Reshaping a nanobody against a glucose transporter subunit

The starting design is a 120-residue nanobody that sits against subunit IIA of a glucose-specific phosphotransferase system from Eubacteriales. Its CDR3 loop lies across a largely hydrophobic patch, with CDR2 alongside. All structures and binding changes here are computed predictions, not laboratory measurements.

Target: MGLFDIFKKSKQEESAKGIVSPTNGELLDISKVPDEVFSTKMMGDGFAIKSTDGVIVSPVDGKIGVVFETKHAIIIESKEGKEILLHLGIDTVNLKGEGFEVFVNVGDEVKAGDKLVKMDLPFIEANAKSSISPVIFTNLESNESIKVTEGPVNAGEAGKVEIVK

Starting nanobody: QVQLVESGGGLVQAGGSLRLSCAASGSSLNITAMGWYRQAPGKQREVVATSENLGKTYYADSVKGRFTISRDNDKNTVDLQMNNLKPEDTADYYCRAFTESRGSPLLLYWGQGTQVTVSS

Modelled complex:
Amino acid sequence: MGLFDIFKKSKQEESAKGIVSPTNGELLDISKVPDEVFSTKMMGDGFAIKSTDGVIVSPVDGKIGVVFETKHAIIIESKEGKEILLHLGIDTVNLKGEGFEVFVNVGDEVKAGDKLVKMDLPFIEANAKSSISPVIFTNLESNESIKVTEGPVNAGEAGKVEIVK
Amino acid sequence: QVQLVESGGGLVQAGGSLRLSCAASGSSLNITAMGWYRQAPGKQREVVATSENLGKTYYADSVKGRFTISRDNDKNTVDLQMNNLKPEDTADYYCRAFTESRGSPLLLYWGQGTQVTVSS
Repeated sequence: MGLFDIFKKSKQEESAKGIVSPTNGELLDISKVPDEVFSTKMMGDGFAIKSTDGVIVSPVDGKIGVVFETKHAIIIESKEGKEILLHLGIDTVNLKGEGFEVFVNVGDEVKAGDKLVKMDLPFIEANAKSSISPVIFTNLESNESIKVTEGPVNAGEAGKVEIVK
Repeated sequence: QVQLVESGGGLVQAGGSLRLSCAASGSSLNITAMGWYRQAPGKQREVVATSENLGKTYYADSVKGRFTISRDNDKNTVDLQMNNLKPEDTADYYCRAFTESRGSPLLLYWGQGTQVTVSS
């Protein structure tokens, strides 16, 4: 019995939700990321999160494609064929893995809401530029964009992020 | 900007071997990882193997024990030794690189691809 079979059996409502909020905290428009490469969409369209507890969950059903050795970024391949970059904080590559606890490995299958990483927010805020974390869709079609409803959210909450055509 | 050039693809009989090579060039090469991906006709692109700066490697289950990834950090190259090739290994193979340094954001690069065809 594979992970695909489990997803088919246990839930059609979960897979119908699309994109869920990846943290407890706040959703922000991508323009609010304090790094112009992200905020001007040079890496792709997306949104940002400001976590209150440092717990980051998968925004989609998919597979873990990359876990960087410095643990500050994760790439997820969604079941719908989207590549999603979770870049945890800004200028956090310099922390060399300190401040991050990763719960997944490359190749793991995940569902929306599964725990991926815990950020040590006080440490990151003291030692890097920001804990604001861009969530970038790197392979959107030219007619696609990301719409985010800014404001407070709970991890796993649906309906606040969508791909629009 | 980083440019990636793949080589070594071609036609090979099942059971045979190929070695793919990818060279990265450009200014300010702060490569944190390199890897190989493949895309068979009608399928989504998938990761085959990755190699990080300190030697951490990943292999897809379908290639473990048959494929070996290696990097030359001085030349900024990543190679994929593919042994005991099977028809299902037929695909376009793409090199990928990840760059990030202090004060610079993560950037993602793809090569143009090299075709591998495994005949029975």

Numbering runs sequentially along each chain, without an antibody scheme. The binder's Phe98 rests on the target's Val66, Phe68 and Ile75, and its Leu106 on Phe68, Leu85 and His87. The binder's Arg96 forms a salt bridge with Glu83, while its Glu100 hydrogen-bonds to His72 and His87. Each step changes only the binder and is compared with the running best.

1. Changing tyrosine 58 to phenylalanine and phenylalanine 98 to glutamine is predicted to be very damaging. Tyr58 originally touches the target's Val106 and Phe98 covers the hydrophobic patch, but the variant cannot be placed reliably. A polar amide plausibly suits that patch poorly, though neither change is isolated. The starting design stays.

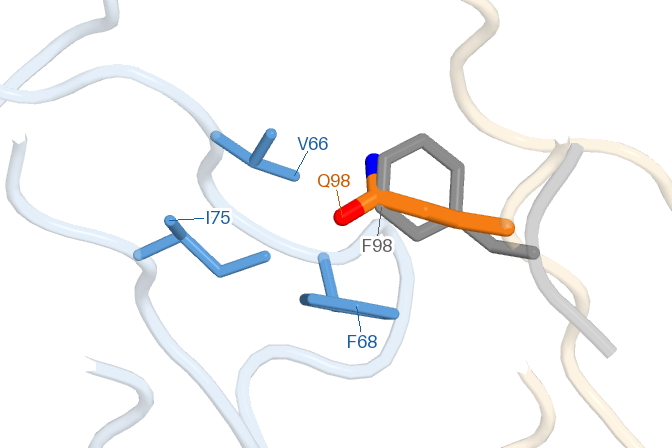
Phenylalanine 98 to glutamine near Val66, Phe68 and Ile75, with the old side chain gray, the new one orange and target residues blue. Dashes in these pictures mark polar contacts in a single prediction; a bond that most other predictions lack is treated as absent in the text.

2. With lysine 56 to aspartate in CDR2, computed binding goes up, giving a new running best. Lys56 has no stable partner, whereas Asp56 lies against the target's Val106. The whole binder shifts: its Thr32 reaches Phe68 and its framework Tyr37 hydrogen-bonds to Glu83, while its Glu52 leaves Glu69. The benefit may come from this repositioning.

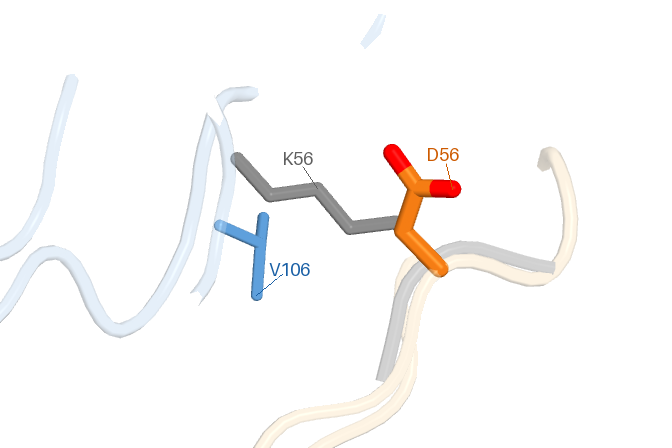
Lysine 56 to aspartate beside Val106, with the old binder overlaid on the new pose.

3. Alanine 33 to valine, together with tyrosine 58 to phenylalanine, is strongly favored by the calculation, and both carry forward. In CDR1, Ala33 only grazes the target's Val66 and Phe68; the larger valine settles against both. Phe58 keeps the tyrosine's contacts with Lys63, Gly65, Glu77 and Val106 and adds Ile64. Closer nonpolar packing is a likely explanation, with the credit shared.

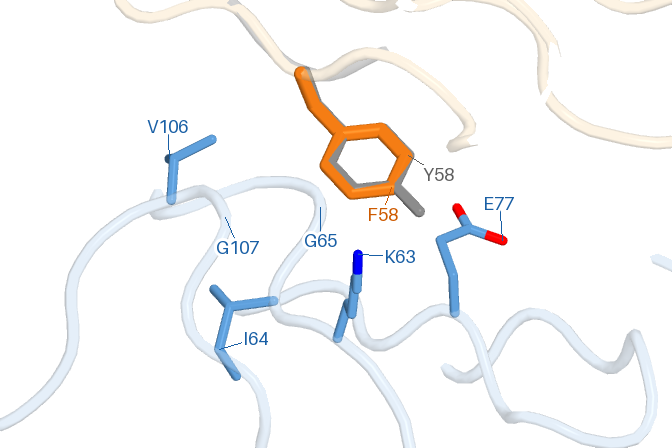
Tyrosine 58 to phenylalanine among Lys63, Ile64, Gly65, Glu77 and Val106.

4. The variant with serine 28 to phenylalanine and asparagine 53 to aspartate is predicted to bind much worse, and is dropped. Position 28 has no lasting target contact either way, and position 53 loses only a faint touch on the target's Glu69. Repulsion between the carboxylates is possible, but the contacts do not explain so large a loss.

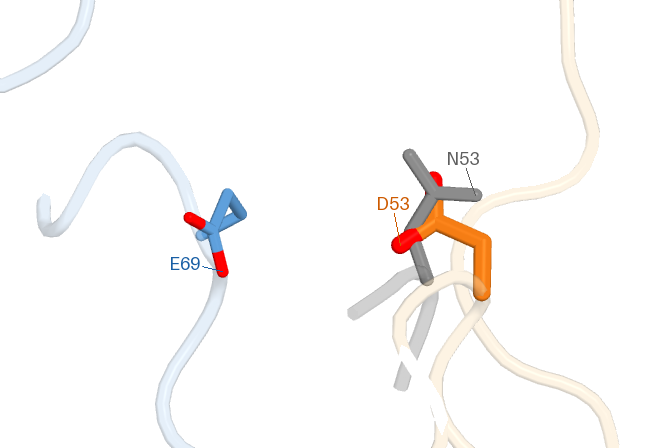
Asparagine 53 to aspartate, shown with Glu69.

5. Leucine 54 to valine and threonine 57 to asparagine are predicted to be tolerated, leaving the running best as it is. Valine leans on the target's Glu69 as leucine does, and position 57 still just brushes Val106. These CDR2 positions appear to allow some latitude.

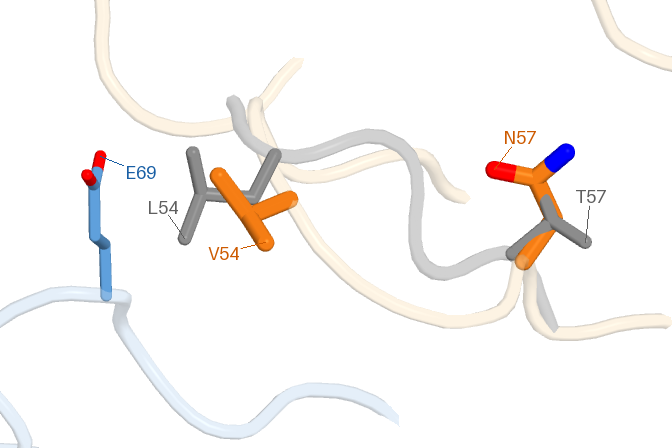
Leucine 54 to valine and threonine 57 to asparagine, shown with Glu69.

6. Computed binding falls sharply with threonine 32 to proline and glutamate 100 to tyrosine, so neither is kept. Proline preserves the contact with the target's Phe68. Tyr100 still touches Val93 but lacks the glutamate's hydrogen bonds to His72 and His87, and the binder's Glu52 leaves Phe68 and Glu69. The missing histidine bonds are a reasonable suspect.

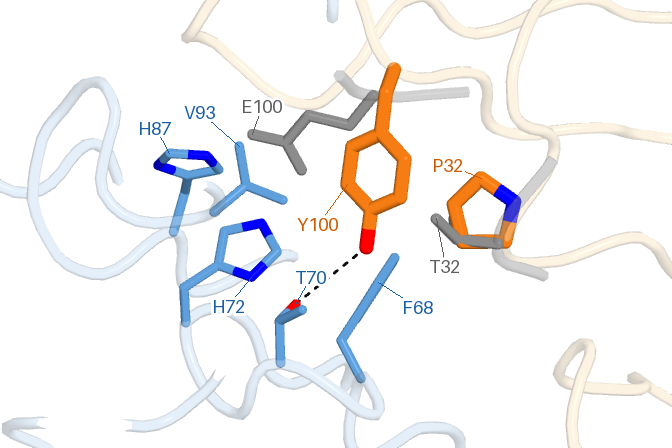
Glutamate 100 to tyrosine and threonine 32 to proline, with Phe68, His72, His87 and Val93.

7. Threonine 50 to serine plus proline 105 to glycine is inferior by the score and is set aside. The binder loses Thr50's hydrogen bond to the target's Gly65 backbone and Pro105's packing on Val37, and its Glu100 slips from the histidines. Both replacements are smaller, and glycine is more flexible, which may loosen the fit.

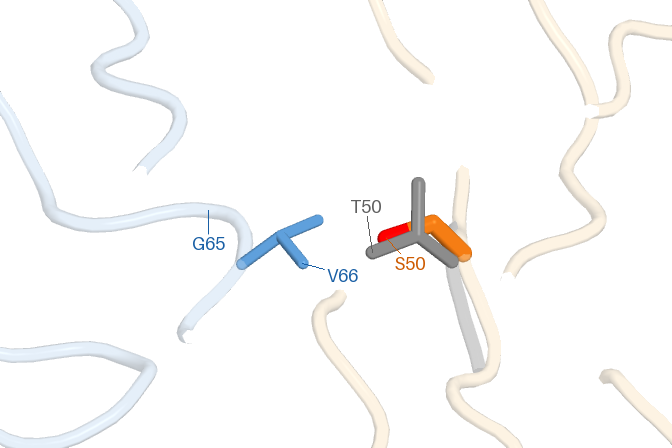
Threonine 50 to serine beside Gly65 and Val66.

8. Pairing threonine 32 to valine with phenylalanine 58 to histidine is heavily disfavored by the calculation, and the running best holds. Val32 stays on the target's Phe68, but His58 retains only Val106 from the phenylalanine's broad footprint. The binder's Val33 also leaves Val66, and its Tyr37 leaves Glu83. The smaller, more polar ring probably covers this strand surface less well.

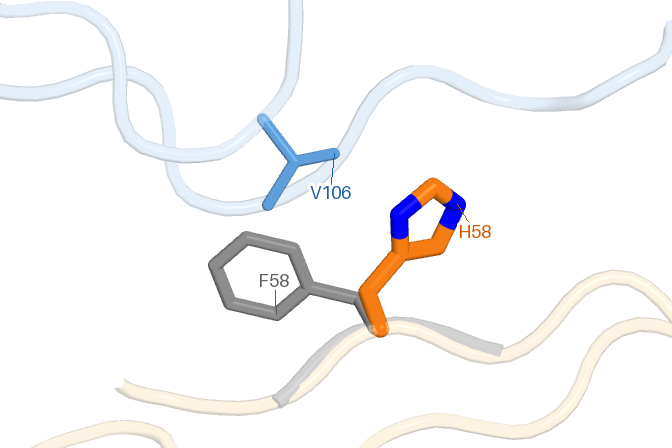
Phenylalanine 58 to histidine near Val106, with the old binder overlaid on the new pose.

9. Glutamate 100 to tyrosine, on its own, is predicted to be severely damaging and is discarded. The ring lies against the target's His72 and Val93, but the hydrogen bonds to His72 and His87 disappear, as does the contact between the binder's Arg102 and Asn94. In this design, packing seems unable to replace those bonds.

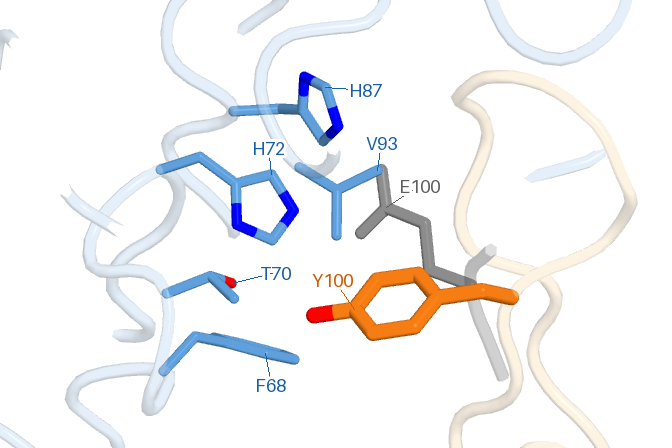
Glutamate 100 to tyrosine among Phe68, Thr70, His72, His87 and Val93.

10. Threonine 32 to proline with leucine 54 to asparagine is predicted to be advantageous and becomes the running best. Pro32 keeps the target's Phe68, while Asn54 largely withdraws from Glu69. The binder's Glu52 moves its hydrogen bond from the backbone of Glu69 to that of Val67, and its Arg45 backbone bonds to Asn139, though its Thr50 releases Gly65. This rearrangement may underlie the gain, and the result suggests proline was not the main problem in step 6.

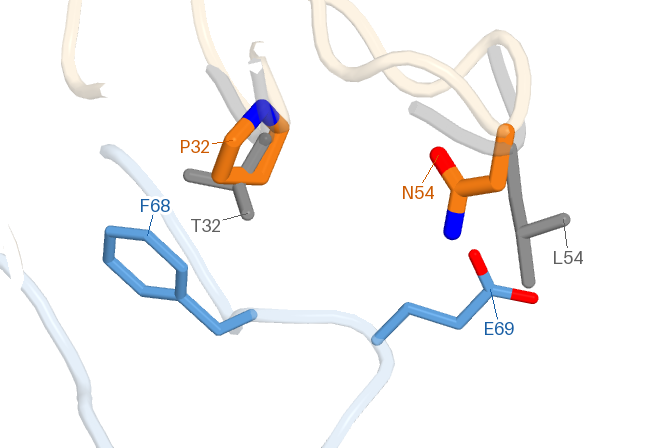
Threonine 32 to proline and leucine 54 to asparagine, with Phe68 and Glu69.

11. Glycine 103 to tyrosine and proline 105 to leucine leave computed binding about level and are not adopted. Tyr103 merely skims the target's Asp91. Leu105 keeps the proline's contacts with Asp35 and Val37 but loses Phe38, while the binder's Ser104 gains a hydrogen bond to Asn94. The gains and losses may cancel.

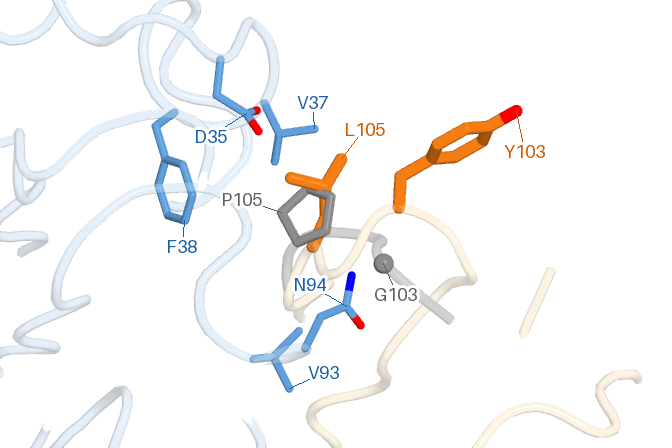
Proline 105 to leucine and glycine 103 to tyrosine, with Asp35, Val37, Phe38 and Asn94.

12. With proline 32 to lysine and leucine 106 to isoleucine, the design is far inferior by the score, and both are dropped. Lys32 still meets the target's Phe68. Ile106, however, gives up the leucine's hold on Phe68 and His87 and scarcely reaches Val37. Branching nearer the backbone may be the wrong shape here, although the lysine could also contribute.

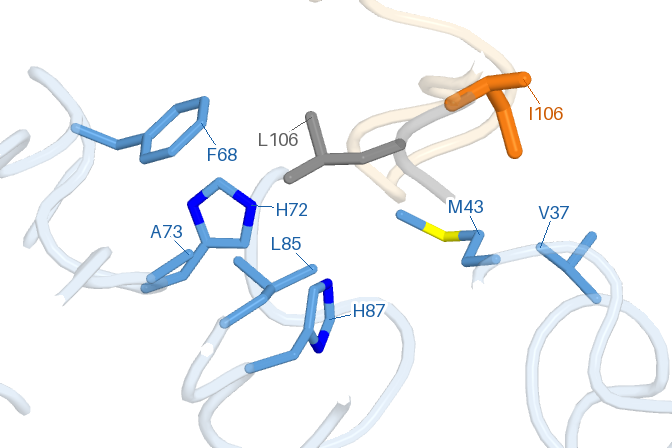
Leucine 106 to isoleucine, with Val37, Phe68, Leu85 and His87.

13. The combination of proline 105 to lysine and leucine 108 to methionine is predicted to bind better and takes over as the running best. Lys105 trades packing on the target's Asp35, Val37 and Phe38 for a salt bridge with Asp35. Met108 keeps Met43 and extends to Thr138. Charge pairing, longer reach or both could account for the gain.

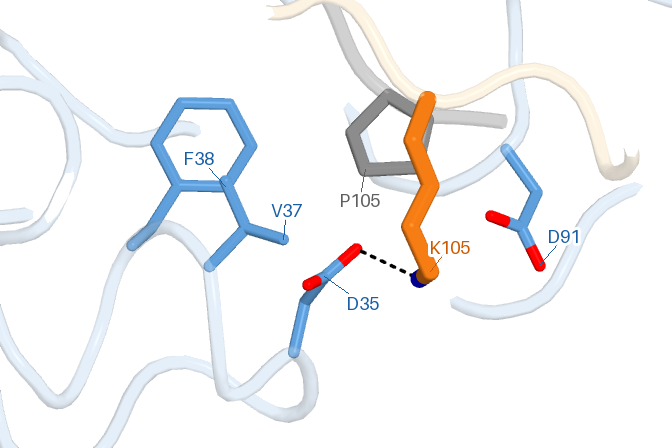
Proline 105 to lysine near Asp35, Val37, Phe38 and Asp91.

14. Glycine 103 to glutamate is predicted to be neutral, so glycine stays. The glycine has no persistent contact, and glutamate hardly reaches the target's Asp91, which may be why the like charges cost little.

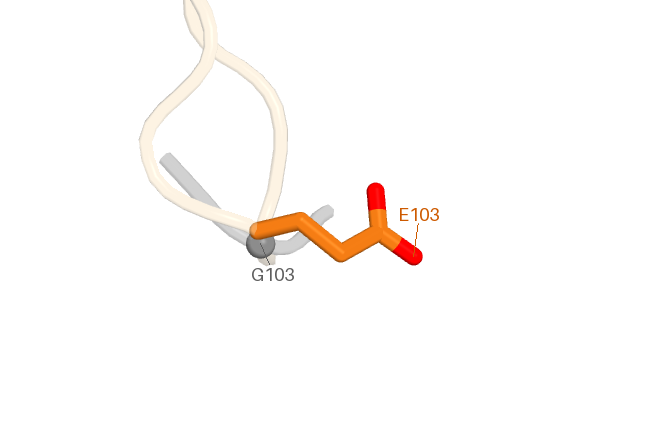
Glycine 103 to glutamate, with no target residue near enough to draw.

15. Computed binding barely moves with glycine 103 to serine and serine 104 to aspartate, and the running best stands. Ser103 finds no partner, and Asp104 replaces a hydrogen bond to the target's Asn94 with simple contact. That bond appears dispensable.

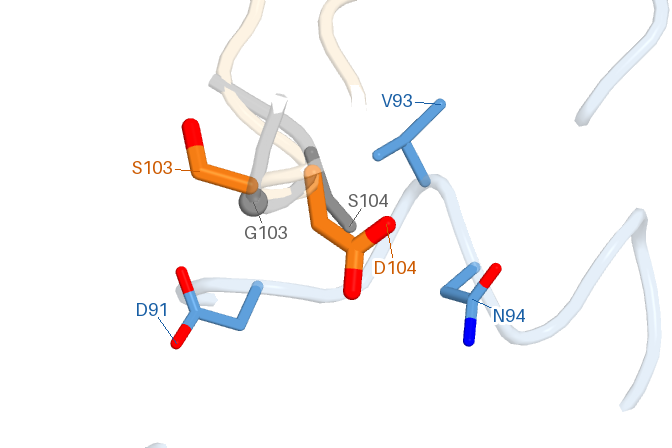
Serine 104 to aspartate and glycine 103 to serine, with Asp91, Val93 and Asn94.

16. Glutamate 100 to tyrosine is predicted to be tolerated in this design, but is not retained. Glu100 now sits only loosely by the target's Thr70, His72 and Val93. Tyrosine hydrogen-bonds to Thr70 and packs against the other two. Unlike in steps 6 and 9, there are no histidine bonds to lose, which probably explains the difference.

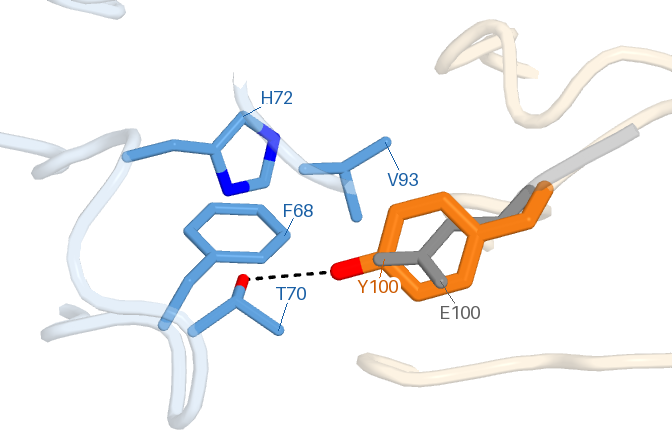
Glutamate 100 to tyrosine among Phe68, Thr70, His72 and Val93.

The overall best is the design from step 13, predicted to bind far better than the start, with a confidently modelled interface. It carries Pro32, Val33, Asn54, Asp56, Phe58, Lys105 and Met108.

Final nanobody: QVQLVESGGGLVQAGGSLRLSCAASGSSLNIPVMGWYRQAPGKQREVVATSENNGDTFYADSVKGRFTISRDNDKNTVDLQMNNLKPEDTADYYCRAFTESRGSKLLMYWGQGTQVTVSS

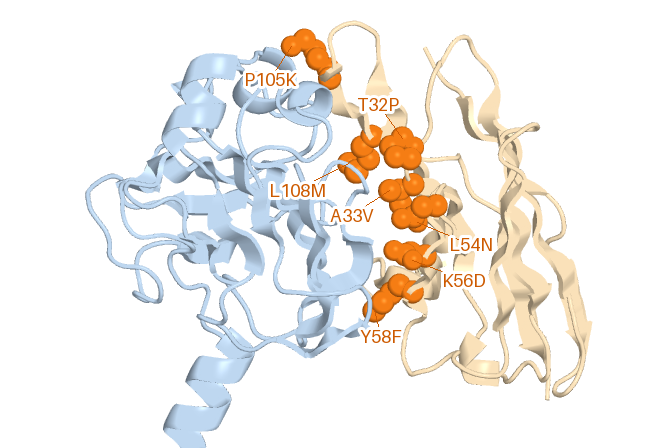
The final complex, with the target pale blue, the binder pale orange and changed side chains as orange spheres.

The predictions favor a binder that covers the target's surface around Val66 and Phe68 with well-fitted nonpolar side chains: Pro32, Val33, Phe98 and Leu106. Beside this core, they favor the binder's Phe58 across the Lys63 to Gly65 strand, Asp56 by Val106, and Met108 on Met43 and Thr138. Polar partners line the rim, with the binder's Tyr37 and Arg96 at Glu83, Asp61 at Lys63, and Lys105 at Asp35. Binder positions 103 and 104 look permissive.

The calculations argue against glutamine at 98, histidine at 58, isoleucine at 106, aspartate at 53, and shrinking 50 and 105, although each was tried only alongside another change. They also favor keeping Glu100 whenever it bonds to the target's histidines, so a residue's current contacts are worth checking before it is replaced.